# Nanobody variants against thiosulfate sulfurtransferase GlpE

The target is the bacterial thiosulfate sulfurtransferase GlpE: MDQYSCISTAQALELLKKDATVADIRDQQSFVAGHMPHAVNVNNDNLHQFMQDADMDKPLLVCCYHGISSQSAAQFLVQQGFDEVYSVNGGFEAWRVDFPDQCEK

The starting nanobody, numbered sequentially along its chain, is: EVQLVESGGGLVQPGRSLTLSCAASGFIVVIFPTGWYRQAPGKQRELVAAISYDSTNYADSVKGRFTISRDNAKNSIYLQMNSLRPEDTALYYCARPKTDDDPGPPVWGQGTQVTVSS

Predicted complex (target, then binder):
């Protein structure tokens, strides 16, 4: 895949069942208050390590607050060599509403 | 902690140049729209220049004279200010403002003073 796709929270849930990686680009306080299952909070301090450790063959879900910044992040990650990258529409705010029982702290 | 730290302000003569720097921590600057704002005495704070992942925009009053740029390795943004005029005198802030689309906490630096005077 040479570009990212925007997907719904329902599509993101299905990819999680297939062991997708989740990168959450929100600030730490928002992340600690709640995030998608198995998410890694990615920031400038750990970005390089995250890219080195990630399985480039797994689907990568990118989550932000409302699904806007995650599009830029997804594009950036495709350019770094990730093969299958998705921006989650509506971000964590939509996820929290759609799947309140699928949030971790 | 999310933080922005400005530097590079000073006193310069009209027509000269100055470069402002802003170091960001706690977020990835290439991903989040970030920019330079200024506030002159007795005036409201105004946008000077903004940079997003793939675009830039400028206030009309600075187009052709100022250039915003980004260094992803240093997680920093810069404002190159050429052909400075006395009306550019202001306190310059680096900021990632709160937006309707991205309601995360807004981040403002402390500001760096630019004074353009003979």
């Amino acid at each position: 895949m040479d570009q990212y796709s925007c997907i719904s929270t329902a599509q993101a849930l299905e990819l999680l069942k297939k062991d997708a990686t989740v990168a959450d680009i929100r600030d730490q306080q928002s992340f600690v208050a709640g995030h998608m299952p198995h998410a890694v909070n990615v920031n400038n301090d750990n970005l390089h390590q995250f890219m080195q450790d990630a399985d480039m063959d797994k689907p990568l879900l990118v989550c932000c607050y409302h699904g806007i910044s995650s599009q830029s992040a997804a594009q950036f990650l495709v350019q770094q060599g990730f093969d299958e990258v998705y921006s989650v529409n509506g971000g964590f705010e939509a996820w929290r509403v759609d799947f309140p029982d699928q949030c971790e702290k | 902690e999310v933080q922005l730290v400005e530097s590079g302000g000073g006193l310069v003569q009209p027509g000269r140049s100055l470069t402002l720097s802003c170091a960001a921590s706690g977020f990835i600057v290439v991903i989040f729209p970030t920019g330079w704002y200024r506030q002159a005495p007795g005036k409201q704070r105004e946008l000077v220049a903004a940079i997003s992942y793939d675009s830039t925009n400028y206030a009309d009053s600075v187009k052709g004279r100022f250039t915003i740029s980004r260094d992803n390795a240093k997680n920093s943004i810069y404002l190159q200010m050429n052909s400075l005029r006395p009306e550019d005198t202001a306190l310059y802030y680096c900021a990632r403002p709160k937006t309707d689309d991205d309601p995360g906490p807004p981040v403002w630096g402390q500001g760096t003073q630019v004074t353009v005077s003979s």

All structures and binding outcomes here are computed predictions, not measurements.

Variant 1. Pro97Ile and Lys98Arg, in CDR3, leave predicted binding about level with the starting design, our first template. Neither position holds a steady contact with GlpE before or after. Further along the loop, binder Asp101 picks up target Cys64 and Tyr65, while binder Asp102 loses Tyr65 and Pro103 loses target His66. Neither edit is kept.

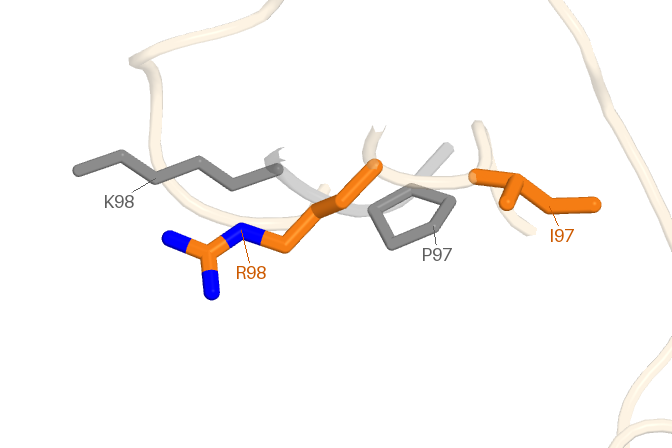
Pro97Ile and Lys98Arg, with old side chains gray and new ones orange; target residues, blue in close-ups, are too distant to appear here. These views use one predicted model apiece and draw its polar contacts as dashes; the description keeps to bonds found in a majority of the models.

Variant 2. With Ile31Val in CDR1 and Tyr53Phe in CDR2, the modelled interaction gets stronger. Valine sits against target Ser69 and Ala73, as isoleucine does. Phenylalanine keeps the ring on the helical target residues Ser72, Gln75 and Phe76 but gives up the hydrogen bond to Gln79, which suggests that bond is dispensable. The contacts don't show where the gain comes from. Both edits enter the template.

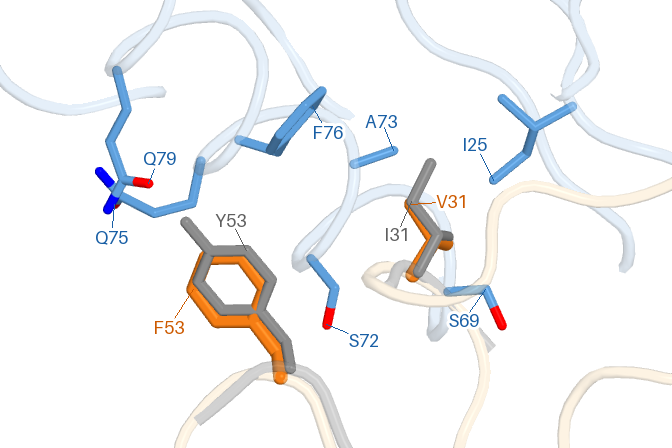
Ile31Val and Tyr53Phe beside target Ser69, Ser72, Ala73, Gln75, Phe76 and Gln79.

Variant 3. Asn57Lys in CDR2 and Pro97Ile in CDR3 make no appreciable difference to predicted binding. Neither site touches the target steadily with either side chain, which probably explains the tolerance. The template stays as it is.

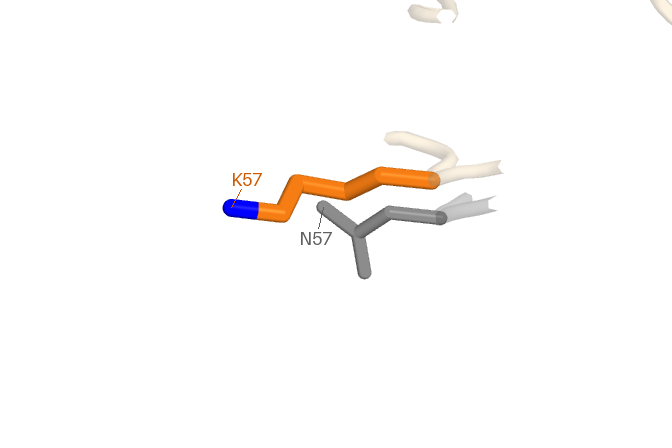
Asn57Lys, with no target residue near enough to draw.

Variant 4. Phe53Pro and Asp102Glu weaken the modelled interaction. Proline reaches only target Ser72, leaving Gln75 and Phe76 without the ring. In CDR3, the longer glutamate still meets target Tyr65 but brings its negative charge close to target Asp27. Either change could be costly, and new contacts, including a salt bridge from binder Arg96 to Asp27, apparently don't compensate. Both edits are dropped.

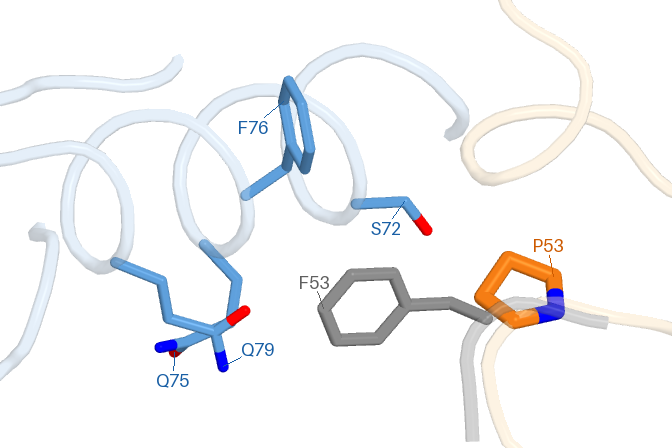
Phe53Pro with target Ser72, Gln75, Phe76 and Gln79.

Variant 5. Phe27Ser in CDR1 and Asp102Ser make the nanobody far less likely to bind, by the model, and are discarded. There is no reliable pose to inspect. In the template, binder Phe27 hydrogen-bonds to target Asn44 through its backbone, and Asp102 rests on target Tyr65. Serine could make the same backbone bond, so the ring may help shape CDR1, though either edit could be responsible.

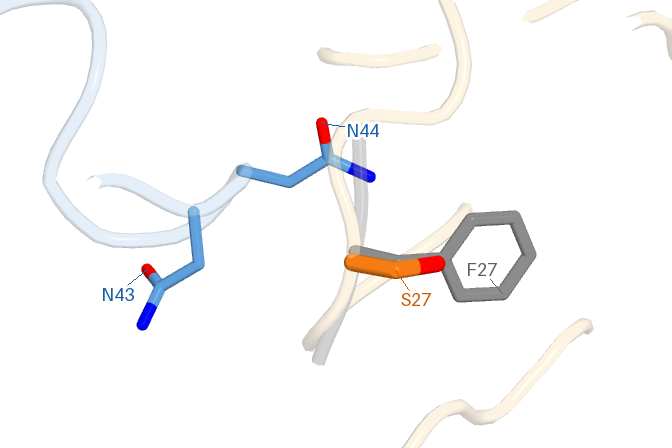
Phe27Ser near target Asn43 and Asn44.

Variant 6. After Val31Ile and the CDR3 edit Pro103Tyr, predicted binding is weaker. Both larger side chains keep the same target partners, Ser69 and Ala73 for isoleucine and Tyr65 for tyrosine. Binder Asp102 comes off Tyr65, while Ile28 gains target Asn44. The new ring may crowd its neighbour, but the contacts give no clear cause. The template stands.

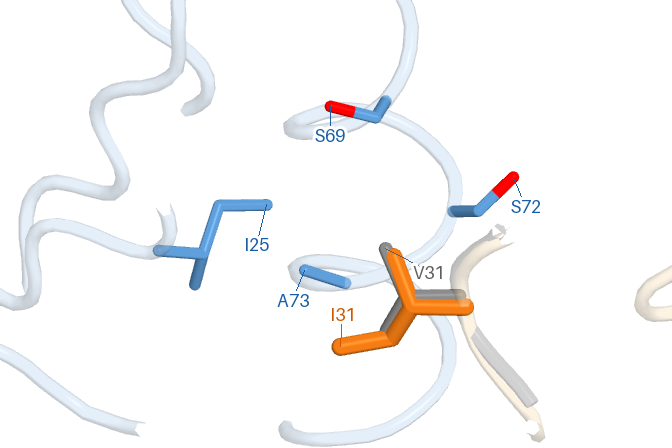
Val31Ile among target Ile25, Ser69, Ser72 and Ala73.

Variant 7. Phe32His in CDR1, paired with Phe53Tyr, makes the modelled interaction much weaker. Binder Phe32 lies against target Ile25 and Ser69, whereas the more polar histidine finds no steady partner, and neighbouring Val31 loses Ser69 too. Tyrosine regains the bond to target Gln79 but leaves Ser72. Lost nonpolar packing around binder position 32 is a plausible cause. Neither edit is retained.

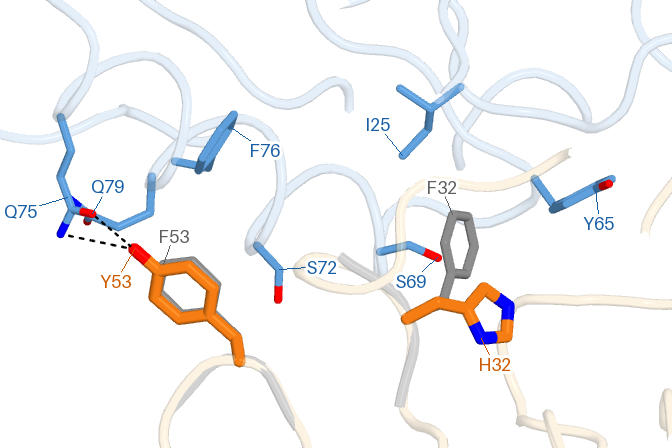
Phe32His and Phe53Tyr with target Ile25, Ser69, Ser72, Gln75, Phe76 and Gln79.

Variant 8. Val31Ile with Phe53Leu is about as likely to bind as the template, by the model, and does not replace it. Isoleucine touches only target Ala73, and leucine holds Gln75 and Phe76 without Ser72. Binder Asp54 gains a hydrogen bond to target Gln79, while Phe27 loses its bond to target Asn44 and Phe32 leaves target Ile25. Leucine seems to supply enough nonpolar bulk to stand in for the ring.

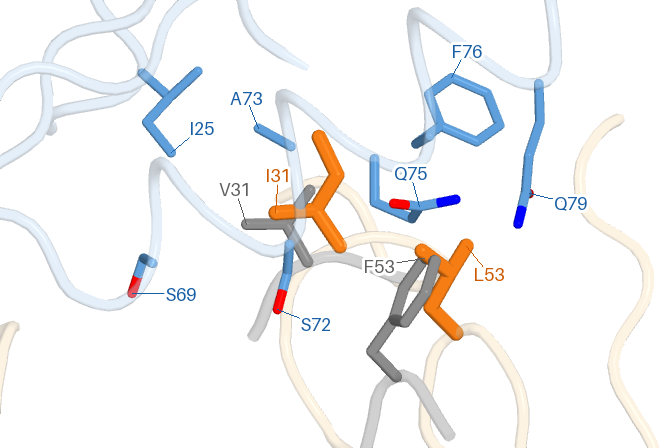
Val31Ile and Phe53Leu along target Ser69, Ser72, Ala73, Gln75 and Phe76.

Variant 9. Val30Phe in CDR1 and Asp101Tyr in CDR3 give weaker predicted binding and are set aside. Binder Asp101 nestles into the target segment from Cys64 to Ser69, hydrogen-bonding to the backbone of His66, Gly67 and Ile68 and to Ser69. Such a cradle suits a small carboxylate; tyrosine manages only to touch Ile68. Phe30 keeps valine's contact with target Phe76, but binder Phe53 loses its own, so both edits may contribute.

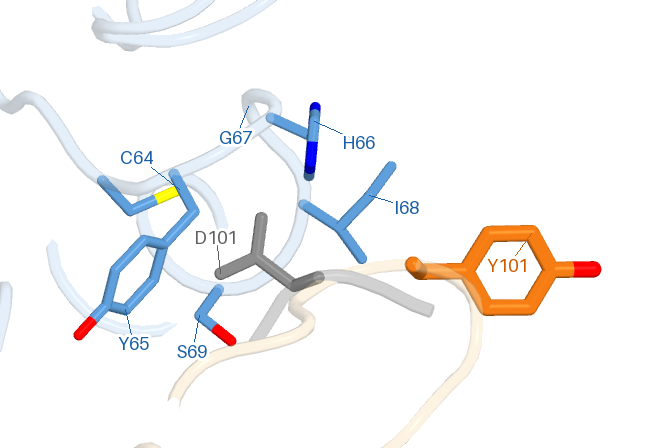
Asp101Tyr at the target segment from Cys64 to Ser69.

Variant 10. With Gly26Asp in CDR1 and Phe53His, predicted binding is far weaker, and the template is unchanged. The model cannot place this nanobody with confidence. Binder Gly26 normally bonds through its backbone to target Asn44, so an aspartate there might be repelled by the adjacent Asp45. Histidine may also be too polar a partner for target Phe76.

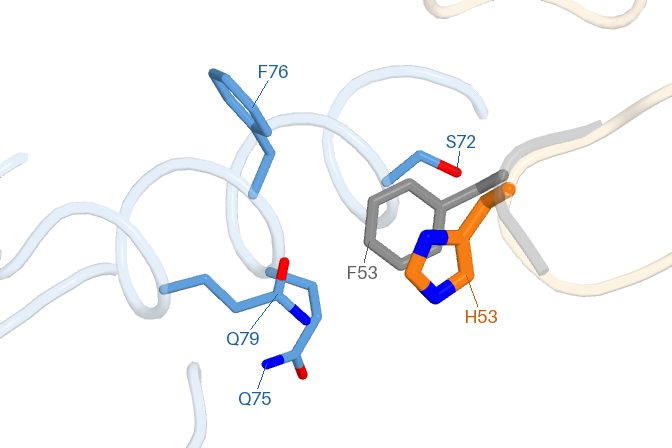
Phe53His overlaid on the template's pose, with target Ser72, Gln75, Phe76 and Gln79.

Variant 11. Phe27Leu and Val30Leu, both in CDR1, leave the design less likely to bind, by the model. Leu27 only grazes target Asn44, without the backbone hydrogen bond, and binder Ile28 slips off target Leu47. Leu30 still meets target Phe76. Since both replacements are hydrophobic, side-chain shape appears to matter in seating this loop. Neither is kept.

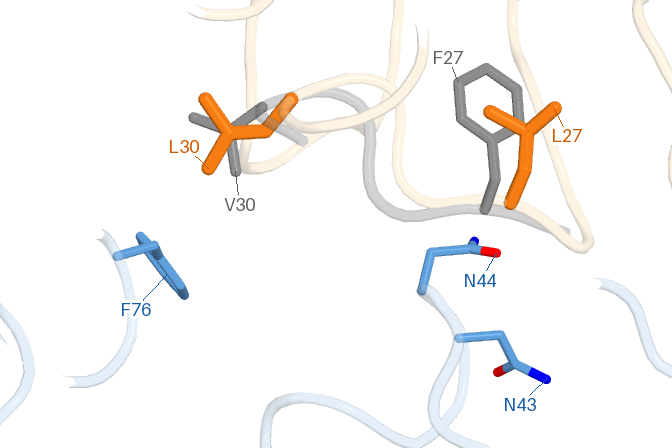
Phe27Leu and Val30Leu beside target Asn43, Asn44 and Phe76.

Variant 12. Gly26Lys and Asp101Glu strengthen the modelled interaction, and this becomes the template. Lysine preserves the backbone bond to target Asn44 and adds packing and a salt bridge with Asp45. Glutamate, one methylene longer than aspartate, loses the cradle's hydrogen bonds and merely brushes target His66 and Ile68. In this design binder Asp102 engages that segment instead, bonding to target Tyr65 and Ser69. The salt bridge is the likelier source of the gain, although neither edit is tested alone.

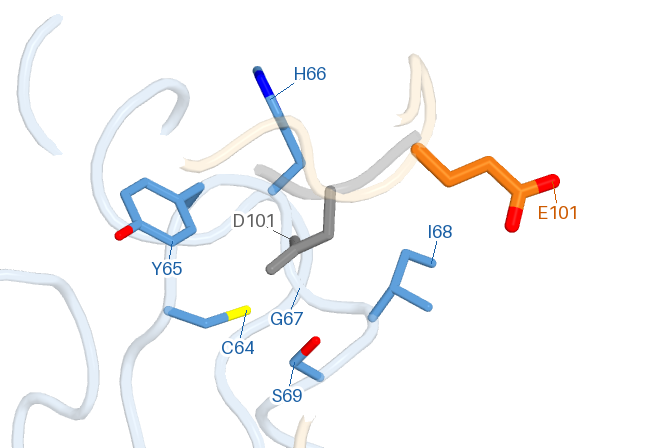
Asp101Glu with target Cys64, Tyr65, His66, Gly67, Ile68 and Ser69.

Variant 13. Val31Thr and Phe53Pro weaken predicted binding sharply and are dropped. No trustworthy pose emerges, so the explanation is tentative. Threonine puts a hydroxyl on the side chain that faces target Ser69 and Ala73, and proline, as in variant 4, removes the ring that covers target Gln75 and Phe76.

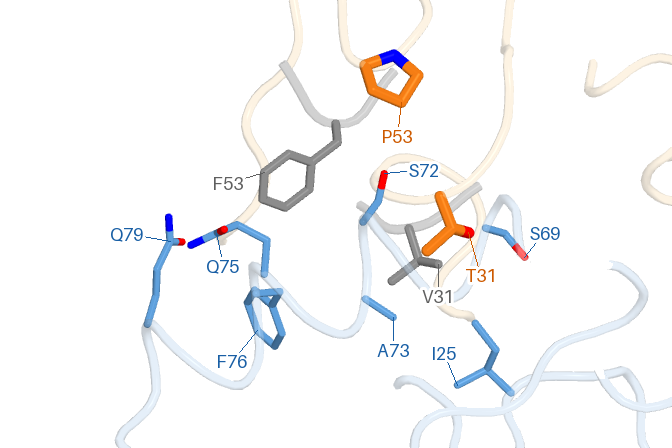
Val31Thr and Phe53Pro with target Ser69, Ser72, Ala73, Gln75 and Phe76.

Variant 14. Carrying Phe32Ile and Phe53Ile, the nanobody is much less likely to bind, by the model. Its placement is uncertain too. The edits remove the rings that face target Ile25 and Phe76, and a shorter, beta-branched side chain may fill one or both sites poorly despite being hydrophobic. The template keeps both phenylalanines.

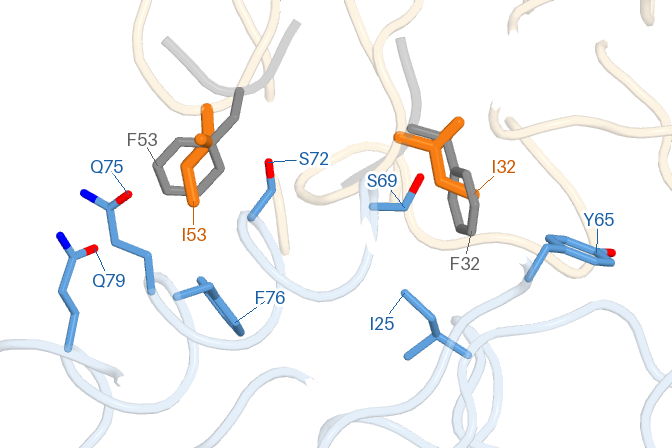
Phe32Ile and Phe53Ile near target Ile25, Ser69, Ser72, Gln75 and Phe76.

Variant 15. Phe27Thr and Asp102Ile make predicted binding far weaker and are not carried forward. Again there is no dependable pose. In this template binder Asp102 lies against target Tyr65, Ile68 and Ser69, with hydrogen bonds that an isoleucine side chain cannot make. With Glu101 hardly engaged, CDR3 probably loses its polar anchor, and removing Phe27 may unsettle CDR1 as well.

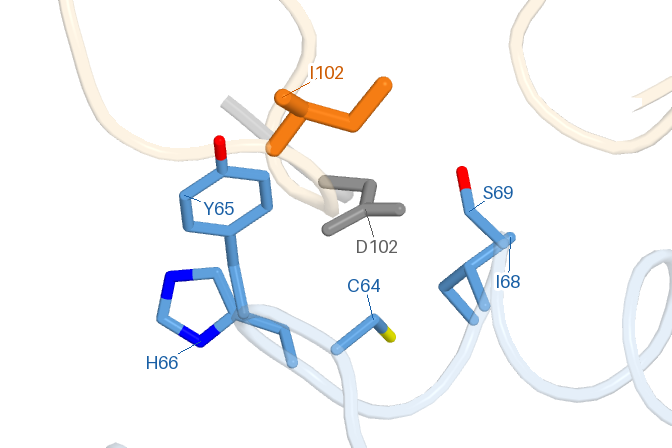
Asp102Ile overlaid on the template's pose, with target Cys64, Tyr65, His66, Ile68 and Ser69.

Variant 16. With Phe32Tyr and Phe53Tyr, the modelled interaction gets weaker. Tyr32 stays on target Ser69 but trades packing against Ile25 for a hydrogen bond to its backbone. Tyr53 keeps the helix contacts and adds the bond to target Gln79. The new bonds may not repay the cost of stripping water from the hydroxyls. The template holds.

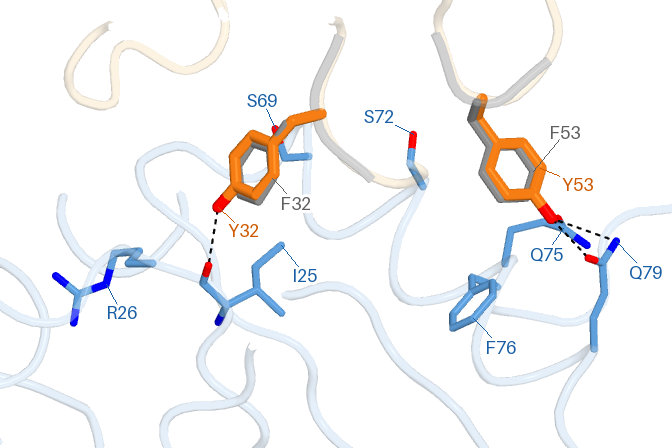
Phe32Tyr and Phe53Tyr with target Ile25, Arg26, Ser69, Ser72, Gln75, Phe76 and Gln79.

Variant 17. Glu101Asp and Asp102Tyr give stronger predicted binding, and both are kept. Asp101 returns to the cradle, restoring its bonds to the backbone of target His66, Gly67 and Ile68 and to Ser69. Tyr102 gives up aspartate's hydrogen bonds and simply rests on target Tyr65. A carboxylate in the loop with an aromatic neighbour seems a good arrangement, though the two contributions can't be separated.

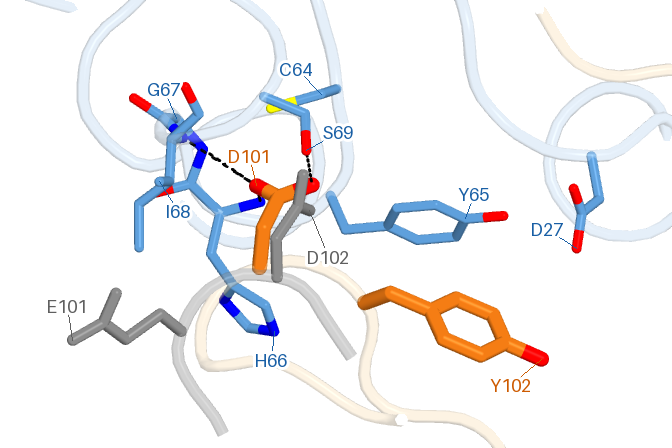
Glu101Asp and Asp102Tyr with target Asp27 and the segment from Cys64 to Ser69.

Variant 17 is the best design overall, with predicted binding far stronger than at the start. It carries Gly26Lys, Ile31Val, Tyr53Phe and Asp102Tyr, and its sequence is: EVQLVESGGGLVQPGRSLTLSCAASKFIVVVFPTGWYRQAPGKQRELVAAISFDSTNYADSVKGRFTISRDNAKNSIYLQMNSLRPEDTALYYCARPKTDDYPGPPVWGQGTQVTVSS

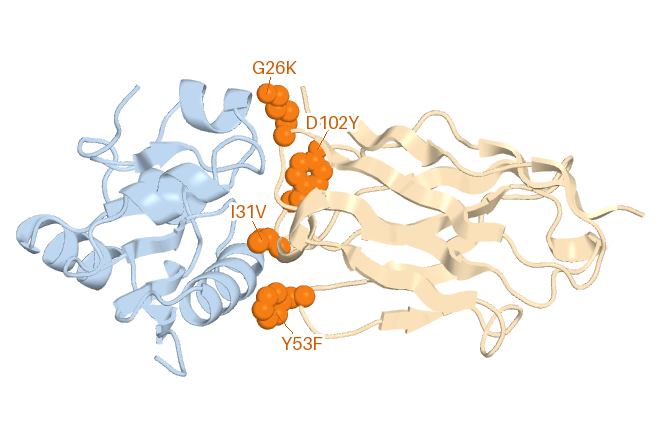
The final complex, with the target pale blue, the binder pale orange and side chains that differ from the start as orange spheres.

Against GlpE, the predictions favor a nonpolar centre with charged contacts on either side, although paired edits make each single-position preference an inference. In the centre, binder Phe32 covers target Ile25 and Ser69, Phe53 covers Ser72, Gln75 and Phe76, and Val30 and Val31 meet target Phe76 and Ala73, respectively. Leucine at 53 with isoleucine at 31 is tolerated. On one side, the model favors binder Lys26 beside target Asp45, with Phe27 bonding to target Asn44 and Ile28 against target Val42, Asn43 and Leu47. On the other, it favors a short carboxylate, binder Asp101, in the target's Cys64 to Ser69 segment, with binder Tyr102 and Pro103 on Tyr65 and binder Arg96 paired with target Asp27.

The predictions argue against replacing binder Phe27 or Phe32, enlarging Val30, putting proline, histidine or isoleucine at 53, or bringing acidic side chains close to target Asp27 or Asp45. Nor do they reward hydroxyls on the central rings, even when these make new hydrogen bonds.